# Substitutions in a minibinder against a Psychromonas ferredoxin-type protein

The surface this binder covers is mostly helical, with aromatic and aliphatic side chains, several lysines and arginines, and a charged loop near the start of the chain. It belongs to a 4Fe-4S ferredoxin-type domain-containing protein from an unclassified Psychromonas.

The target, possibly one domain of that protein: MRKKPDCKTAMLNIITLVKEYFPFEDSNINICGDTCVGCPKKSIELVETEIMHWESALACGETPTFKDISGFAKLCKNVRRGLVRNGLLS

The starting minibinder, of 89 residues: RDVVDRLAEENGEDPFEFRIMFSFLLRQFRQNIGDEISEMSDEELDAYARDFAREYREEVGEDEDDEEEGRRLLRWARLAIRHLRAQAQ

Structure prediction before any mutation:
Amino acid sequence: MRKKPDCKTAMLNIITLVKEYFPFEDSNINICGDTCVGCPKKSIELVETEIMHWESALACGETPTFKDISGFAKLCKNVRRGLVRNGLLS
Amino acid sequence: RDVVDRLAEENGEDPFEFRIMFSFLLRQFRQNIGDEISEMSDEELDAYARDFAREYREEVGEDEDDEEEGRRLLRWARLAIRHLRAQAQ
């Protein structure tokens, strides 16, 4: 018999990992070079907004679903890929 | 360099995506199996990983790209089970 997993702690851990991989505190990352493709600044802000959303929701007692986990992970993966393409992450 | 980065390299996985999802899988499996992992057979553990991966995909709701995502998730679940068992021993 399989228990329904508690995704609240899982989302908190993912947020911690994302904060380690994304350069939210580096002002140079928020400055795009002349050859940037897409909009890295807006993409980083989207991830920041999603993090603040989940931190607030979790503090209010919401429990994420597997769909929420998957959606957040995909967002972060896609934004990171764009940052790497623009040379803003390694 | 930690174990997760090493596993991602050995399996040809993107280190960022792998770290997020592998850590998630490890947490779910520790929570659900706990200390019983050392008493479970390899066959029982593999069945657990398959069942978890199926349930995850069903809850996520899937479209056109689910075949490759499903194979990766199952592979990662199997790696997580093996890792968790090795830690218990």

Every structure and binding outcome here is predicted by computation, and none has been measured. Each mutant is made from the running best, initially the starting design. Residues are the binder's unless identified as the target's.

## Met21Ile and Gln31Lys

What happens when binder helix 2 takes Met21Ile and Gln31Lys? Predicted binding is greatly reduced, and neither is kept. Both original residues only graze the target, whereas Ile21 rests against target Phe66 and Ala73 and Lys31 forms a salt bridge with target Asp6. However, the binder shifts, and Phe16, Phe24 and Arg27 lose contacts. The local gains may come at the expense of the overall fit.

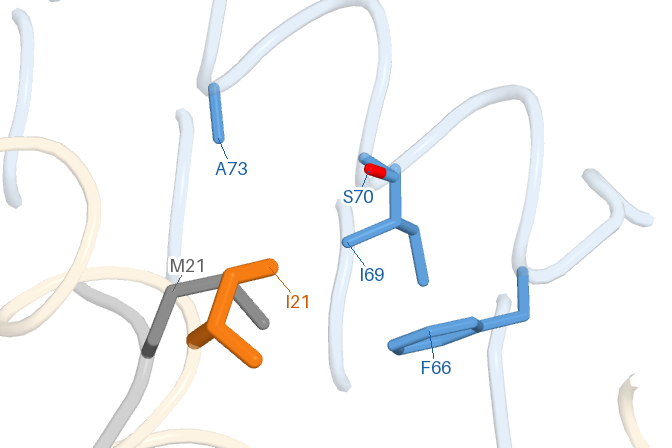
Met21Ile, with the old side chain gray, the new one orange, and target Phe66, Ile69, Ser70 and Ala73 blue. The close-ups each come from a single predicted structure, whose polar contacts are dashed; the discussion ignores those that don't recur across predictions.

## Arg27His and Asn32Gln

How do Arg27His and Asn32Gln fare on the same helix? This mutant is predicted to bind better and becomes the running best. Arg27 lies against target Thr9 and Ala10; His27 keeps the threonine contact and hydrogen-bonds to target Asp6. Gln32, a carbon longer than the barely engaged asparagine, reaches target Arg2. Either substitution could supply the gain.

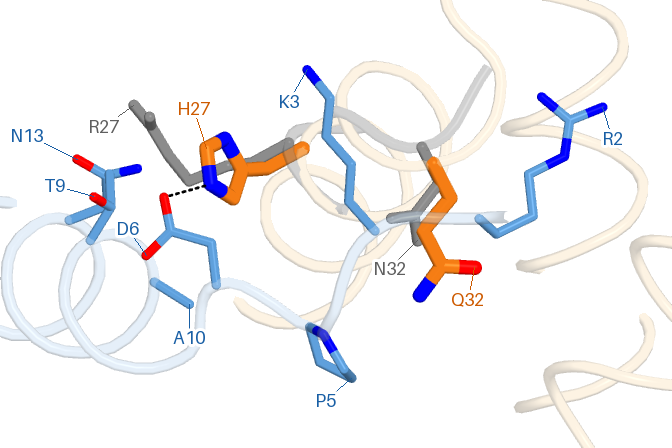
Arg27His and Asn32Gln with target Arg2, Asp6, Thr9 and Ala10.

## Arg19Leu and Tyr48His

What about Arg19Leu in helix 2 with Tyr48His in helix 4? The pair is predicted to bind far worse and is dropped. Leu19 retains arginine's contact with target Leu17 and adds target Tyr21, but His48 gives up tyrosine's contact with target Arg2. Elsewhere, Asp14 loses its salt bridge to target Arg80. The cost cannot be assigned to one substitution.

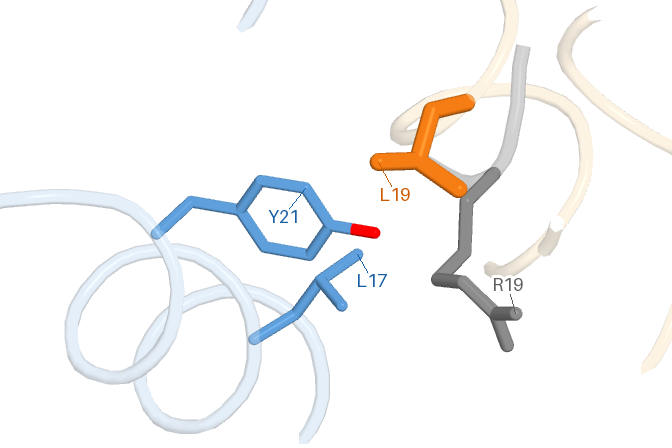
Arg19Leu beside target Leu17 and Tyr21.

## Ile20Ala and Phe24Tyr

What follows from Ile20Ala and Phe24Tyr, midway along helix 2? Predicted binding is sharply reduced, so both are discarded. Ile20 normally meets target Ile14, and Phe24 meets target Ala10, Phe66 and Ile69; the mutant cannot be placed reliably at all. Alanine may leave a cavity, or tyrosine may bring a hydroxyl into nonpolar surroundings.

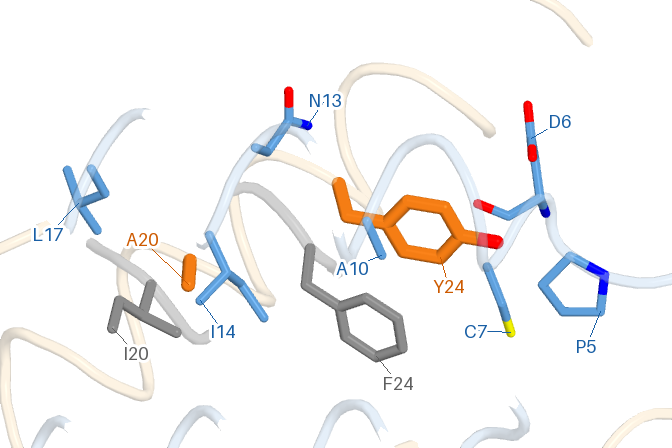
Ile20Ala and Phe24Tyr with target Cys7, Ala10, Ile14 and Leu17.

## Phe24Ile

And Phe24Ile alone? It is predicted to bind worse, and Phe24 stays. Isoleucine still touches target Phe66 and Ile69 but trades target Ala10 for Ile14. The binder moves, separating His27 from target Thr9. Both side chains are nonpolar, which suggests that the ring's size and shape matter.

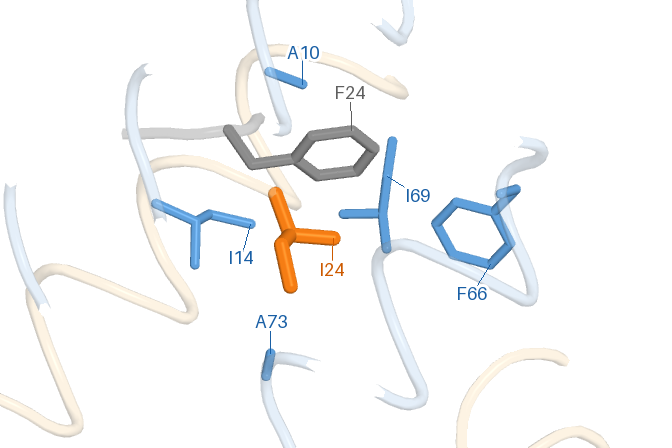
Phe24Ile among target Ala10, Ile14, Phe66 and Ile69.

## Phe16Gln

What does Phe16Gln do near the start of helix 2? It greatly reduces predicted binding and is not kept. The phenylalanine sits among target Val18, Tyr21, Phe22, Cys76 and Arg80, while glutamine yields no dependable arrangement of the complex. A polar amide probably gains too little in this largely hydrophobic pocket to repay the loss of its water.

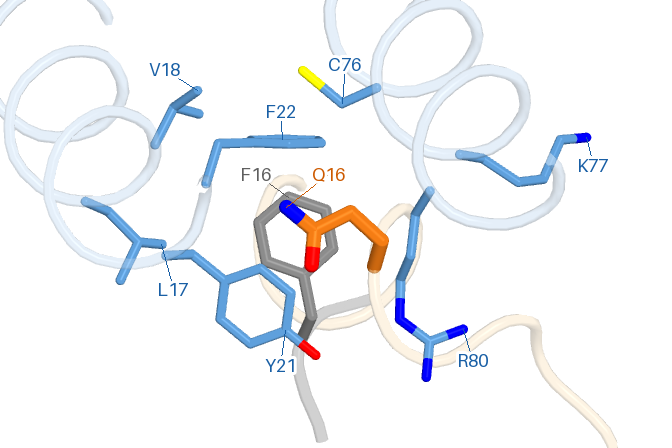
Phe16Gln with target Val18, Tyr21, Phe22, Cys76 and Arg80.

## Tyr56Trp

How does helix 4 respond to the larger ring of Tyr56Trp? Predicted binding is reduced, so tyrosine remains. Tryptophan keeps the contact with target Phe66 and adds target Ile69, while Val60 parts from target Ser70. The extra bulk may disturb its neighbours, though the contacts offer no clear explanation.

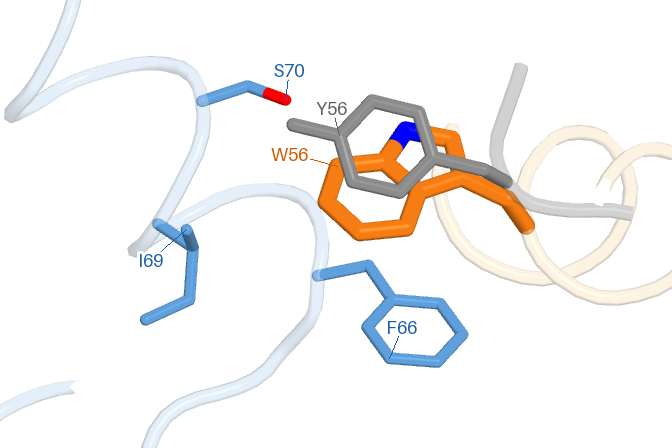
Tyr56Trp beside target Phe66, Ile69 and Ser70.

## Glu69Leu

What comes of removing a charge from helix 5 with Glu69Leu? Predicted binding is essentially unchanged, and the running best stands. Glutamate forms a salt bridge with target Lys77, whereas leucine finds no lasting partner. That bridge seems to contribute little, as is common when water competes for both charges.

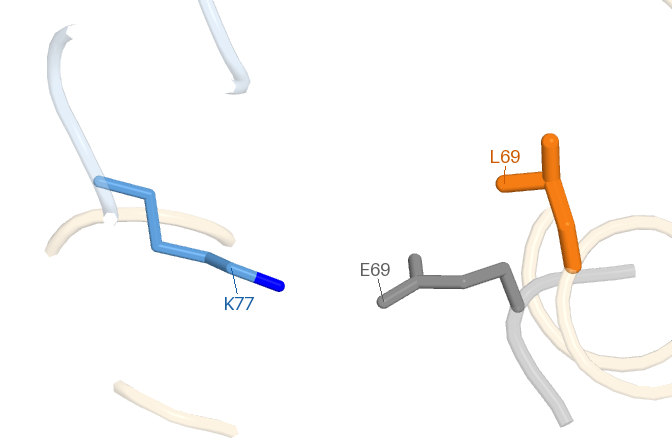
Glu69Leu with target Lys77.

## Arg19Lys and Ile33Met

Where do Arg19Lys and Ile33Met, both in helix 2, leave the design? It is predicted to bind about as well as before, and neither is adopted. Like arginine, Lys19 lies against target Leu17, and it adds packing and a hydrogen bond with target Tyr21. Position 33 has no consistent target contact either way. An added hydrogen bond need not bring a net gain.

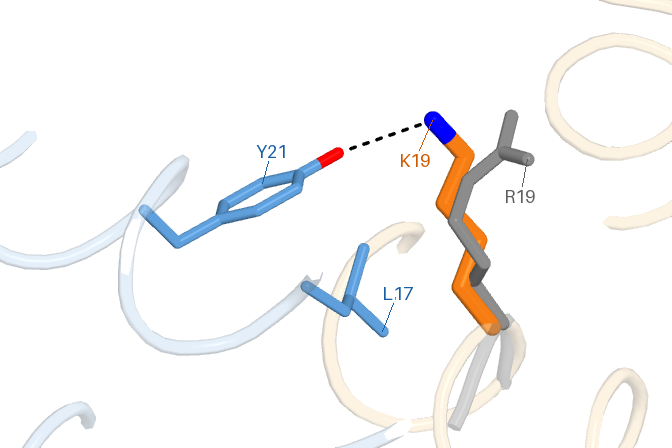
Arg19Lys beside target Leu17 and Tyr21.

## Gln28Glu and Gln31Gly

What if helix 2 carries Gln28Glu and Gln31Gly? Predicted binding is much reduced, and both glutamines stay. Gln28 hydrogen-bonds to the backbone of target Asp6, which Glu28 merely brushes. Position 31 has only glancing contacts before and after. Glutamate may be repelled by the target's aspartate, and glycine may loosen the helix; this mutant cannot separate the two.

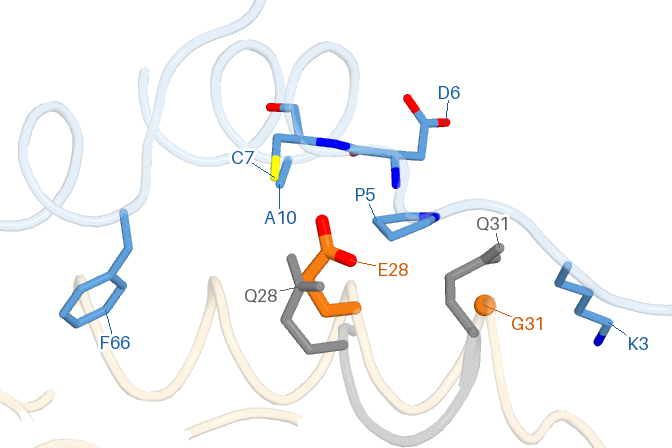
Gln28Glu and Gln31Gly with target Lys3, Pro5, Asp6 and Cys7.

## Gln28Arg and Phe52Asn

How does Gln28Arg combine with Phe52Asn in helix 4? The mutant is predicted to bind far worse and is set aside. Arg28 leans on target Phe66 in place of glutamine's bond to the target loop, while Asn52 loses phenylalanine's contact with that same target ring. The binder shifts, perhaps because two supports change at once.

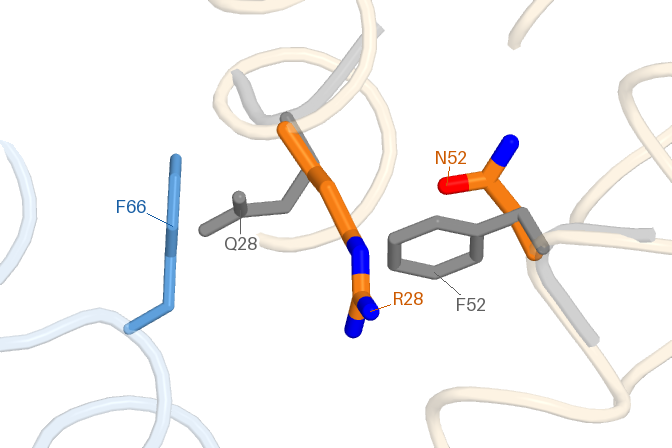
Gln28Arg and Phe52Asn around target Phe66, with the old binder overlaid on the new pose.

## Ile33Asp and Tyr48Lys

What is the effect of two new charges, Ile33Asp and Tyr48Lys? Predicted binding stays about level, and neither carries forward. Asp33, like isoleucine, has no regular target partner, and Lys48 loses tyrosine's contact with target Arg2. That contact therefore looks dispensable, and its loss alone is unlikely to explain the Arg19Leu and Tyr48His result.

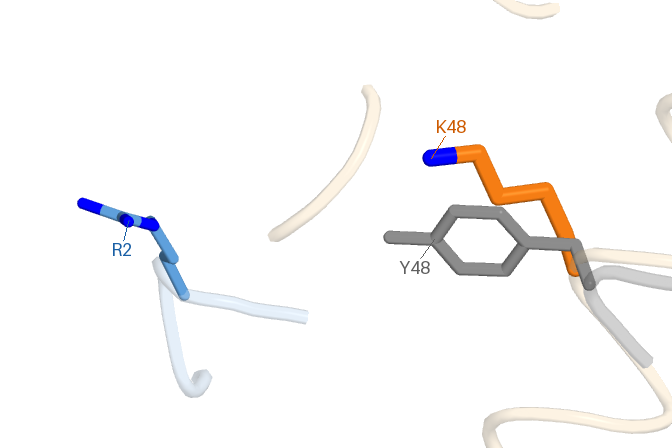
Tyr48Lys with target Arg2.

## Phe16Leu

Back at position 16, what does Phe16Leu give? Predicted binding is improved, and leucine joins the running best. It loses phenylalanine's contact with target Val18 but keeps target Tyr21, Phe22, Cys76 and Arg80. Nearby, Asp14, Pro15 and Glu17 gain packing against target Lys77, Arg80 and Ala73, respectively. A smaller side chain that is still hydrophobic may let this end of the helix settle more snugly.

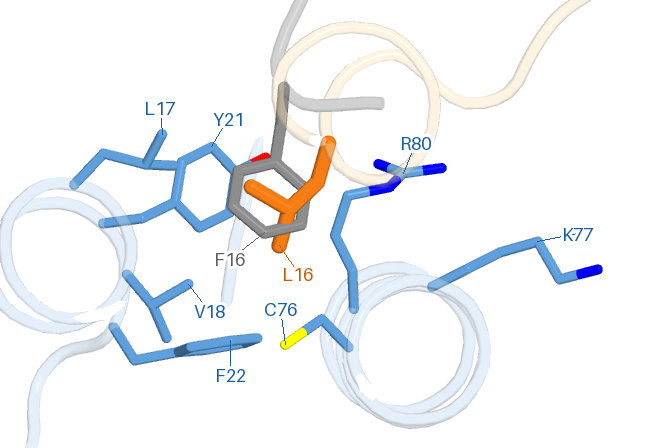
Phe16Leu with target Val18, Tyr21, Phe22, Cys76 and Arg80.

## Leu16Gln and Glu36Lys

What happens with Leu16Gln plus Glu36Lys in helix 3? This mutant is predicted to bind far worse and is discarded. Leu16 occupies the hydrophobic pocket and Glu36 skims target Arg2, but after substitution no trustworthy placement emerges. Given Phe16Gln, glutamine is the likelier cause, although lysine near the target's basic loop could contribute.

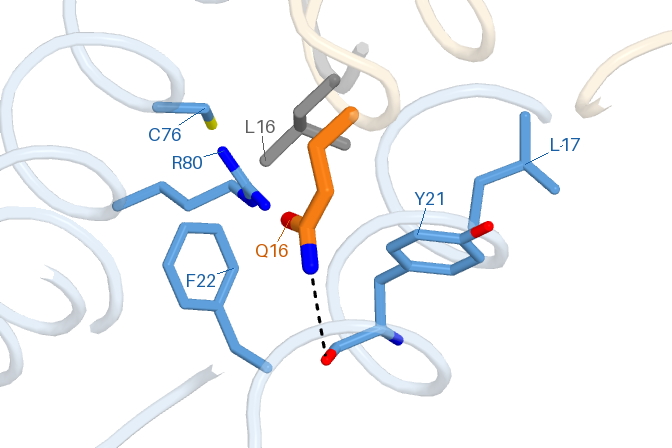
Leu16Gln with target Tyr21, Phe22, Cys76 and Arg80.

## Gln31Arg and Leu84Phe

How does Gln31Arg fare alongside Leu84Phe in helix 5? Together they improve predicted binding, and both enter the running best. Where Gln31 only grazes target Lys3, Arg31 hydrogen-bonds to the backbone of target Lys4 and rests against target Asp6. His27 and Gln28 also regain hydrogen bonds to that aspartate. Position 84 has no stable target contact in either form, so arginine seems the likelier contributor, though Phe84 could act through the binder's fold.

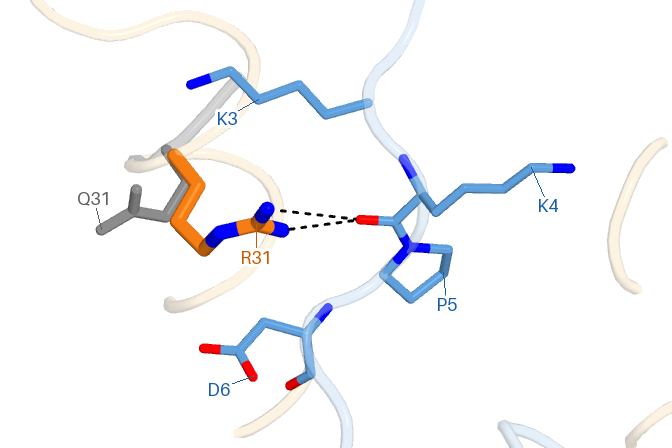
Gln31Arg beside target Lys3, Lys4, Pro5 and Asp6.

## Asp51Glu and Asp65Met

What about Asp51Glu in helix 4 and Asp65Met in the following loop? Predicted binding is roughly unchanged, and neither is retained. Either acid at position 51 scarcely reaches target Arg2. Met65 brushes target Ser70, where aspartate has no steady partner. Elsewhere, Glu64 gains a salt bridge with target Lys67 while Met21 and Leu73 leave target Phe66, so gains and losses may cancel.

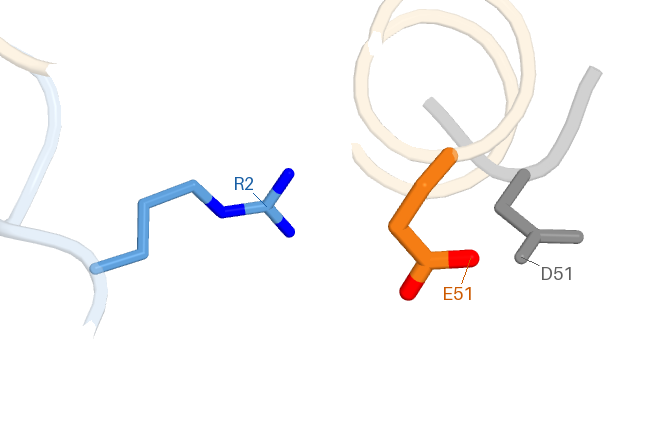
Asp51Glu with target Arg2.

## Ile20Val

What does removing one carbon with Ile20Val do? The mutant is predicted to bind worse, so isoleucine stays. Ile20 reaches from helix 2 to target Ile14, Ala73 and Cys76; valine keeps the first two but misses the cysteine. The shorter side chain probably leaves this hollow underfilled.

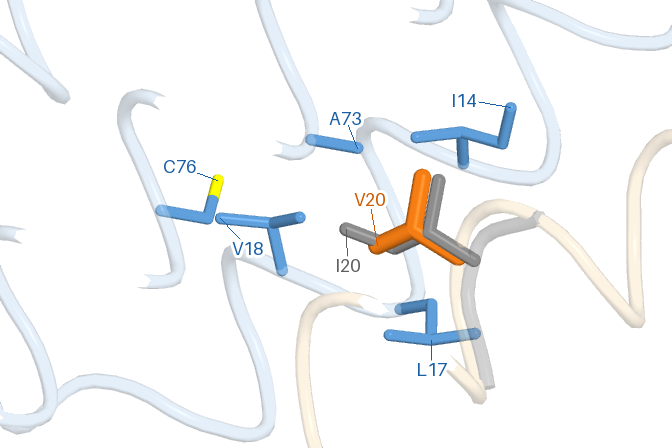
Ile20Val among target Ile14, Ala73 and Cys76.

## The design and its interface

The overall best carries Phe16Leu, Arg27His, Gln31Arg, Asn32Gln and Leu84Phe. It is predicted to bind far better than the starting design, with a confidently modelled interface.

Its sequence: RDVVDRLAEENGEDPLEFRIMFSFLLHQFRRQIGDEISEMSDEELDAYARDFAREYREEVGEDEDDEEEGRRLLRWARLAIRHFRAQAQ

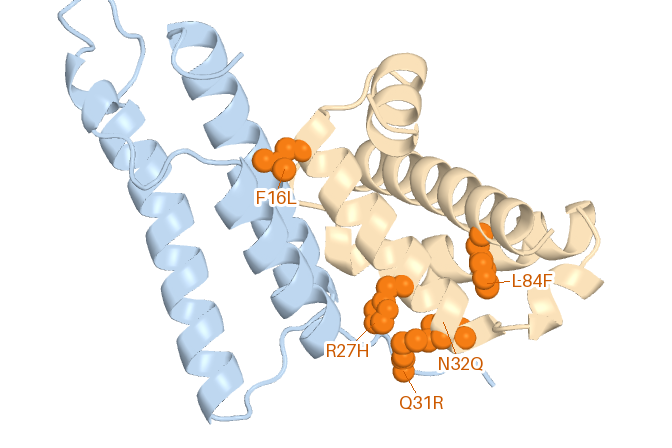
The whole final complex, with the target pale blue, the binder pale orange and the substituted side chains as orange spheres.

What does this target want from a binder? The predictions favor a closely fitted hydrophobic face on helix 2. Single substitutions support leucine over phenylalanine or glutamine at position 16, facing target Tyr21 and Phe22; isoleucine over valine at 20, reaching target Cys76; and phenylalanine over isoleucine at 24, between target Ala10, Phe66 and Ile69. Met21, Tyr56, Val60 and Leu73 also gather around target Phe66, with tyrosine preferred to tryptophan at 56.

Along the target's N-terminal loop, the predictions favor hydrogen-bonding side chains, namely His27, Gln28, Arg31 and Gln32, although this evidence comes from paired substitutions. Asp14 and Glu17 complement target Arg80 and Lys77 but are never varied, while positions 33, 51, 65 and 69 appear tolerant.

The predictions argue against a polar amide at 16, smaller side chains at 20 or 24, and extra bulk at 56. Less directly, they discourage a charge at 28, glycine at 31 and loss of the ring at 52. Above all, they favor keeping the whole helix seated over adding contacts at any one position.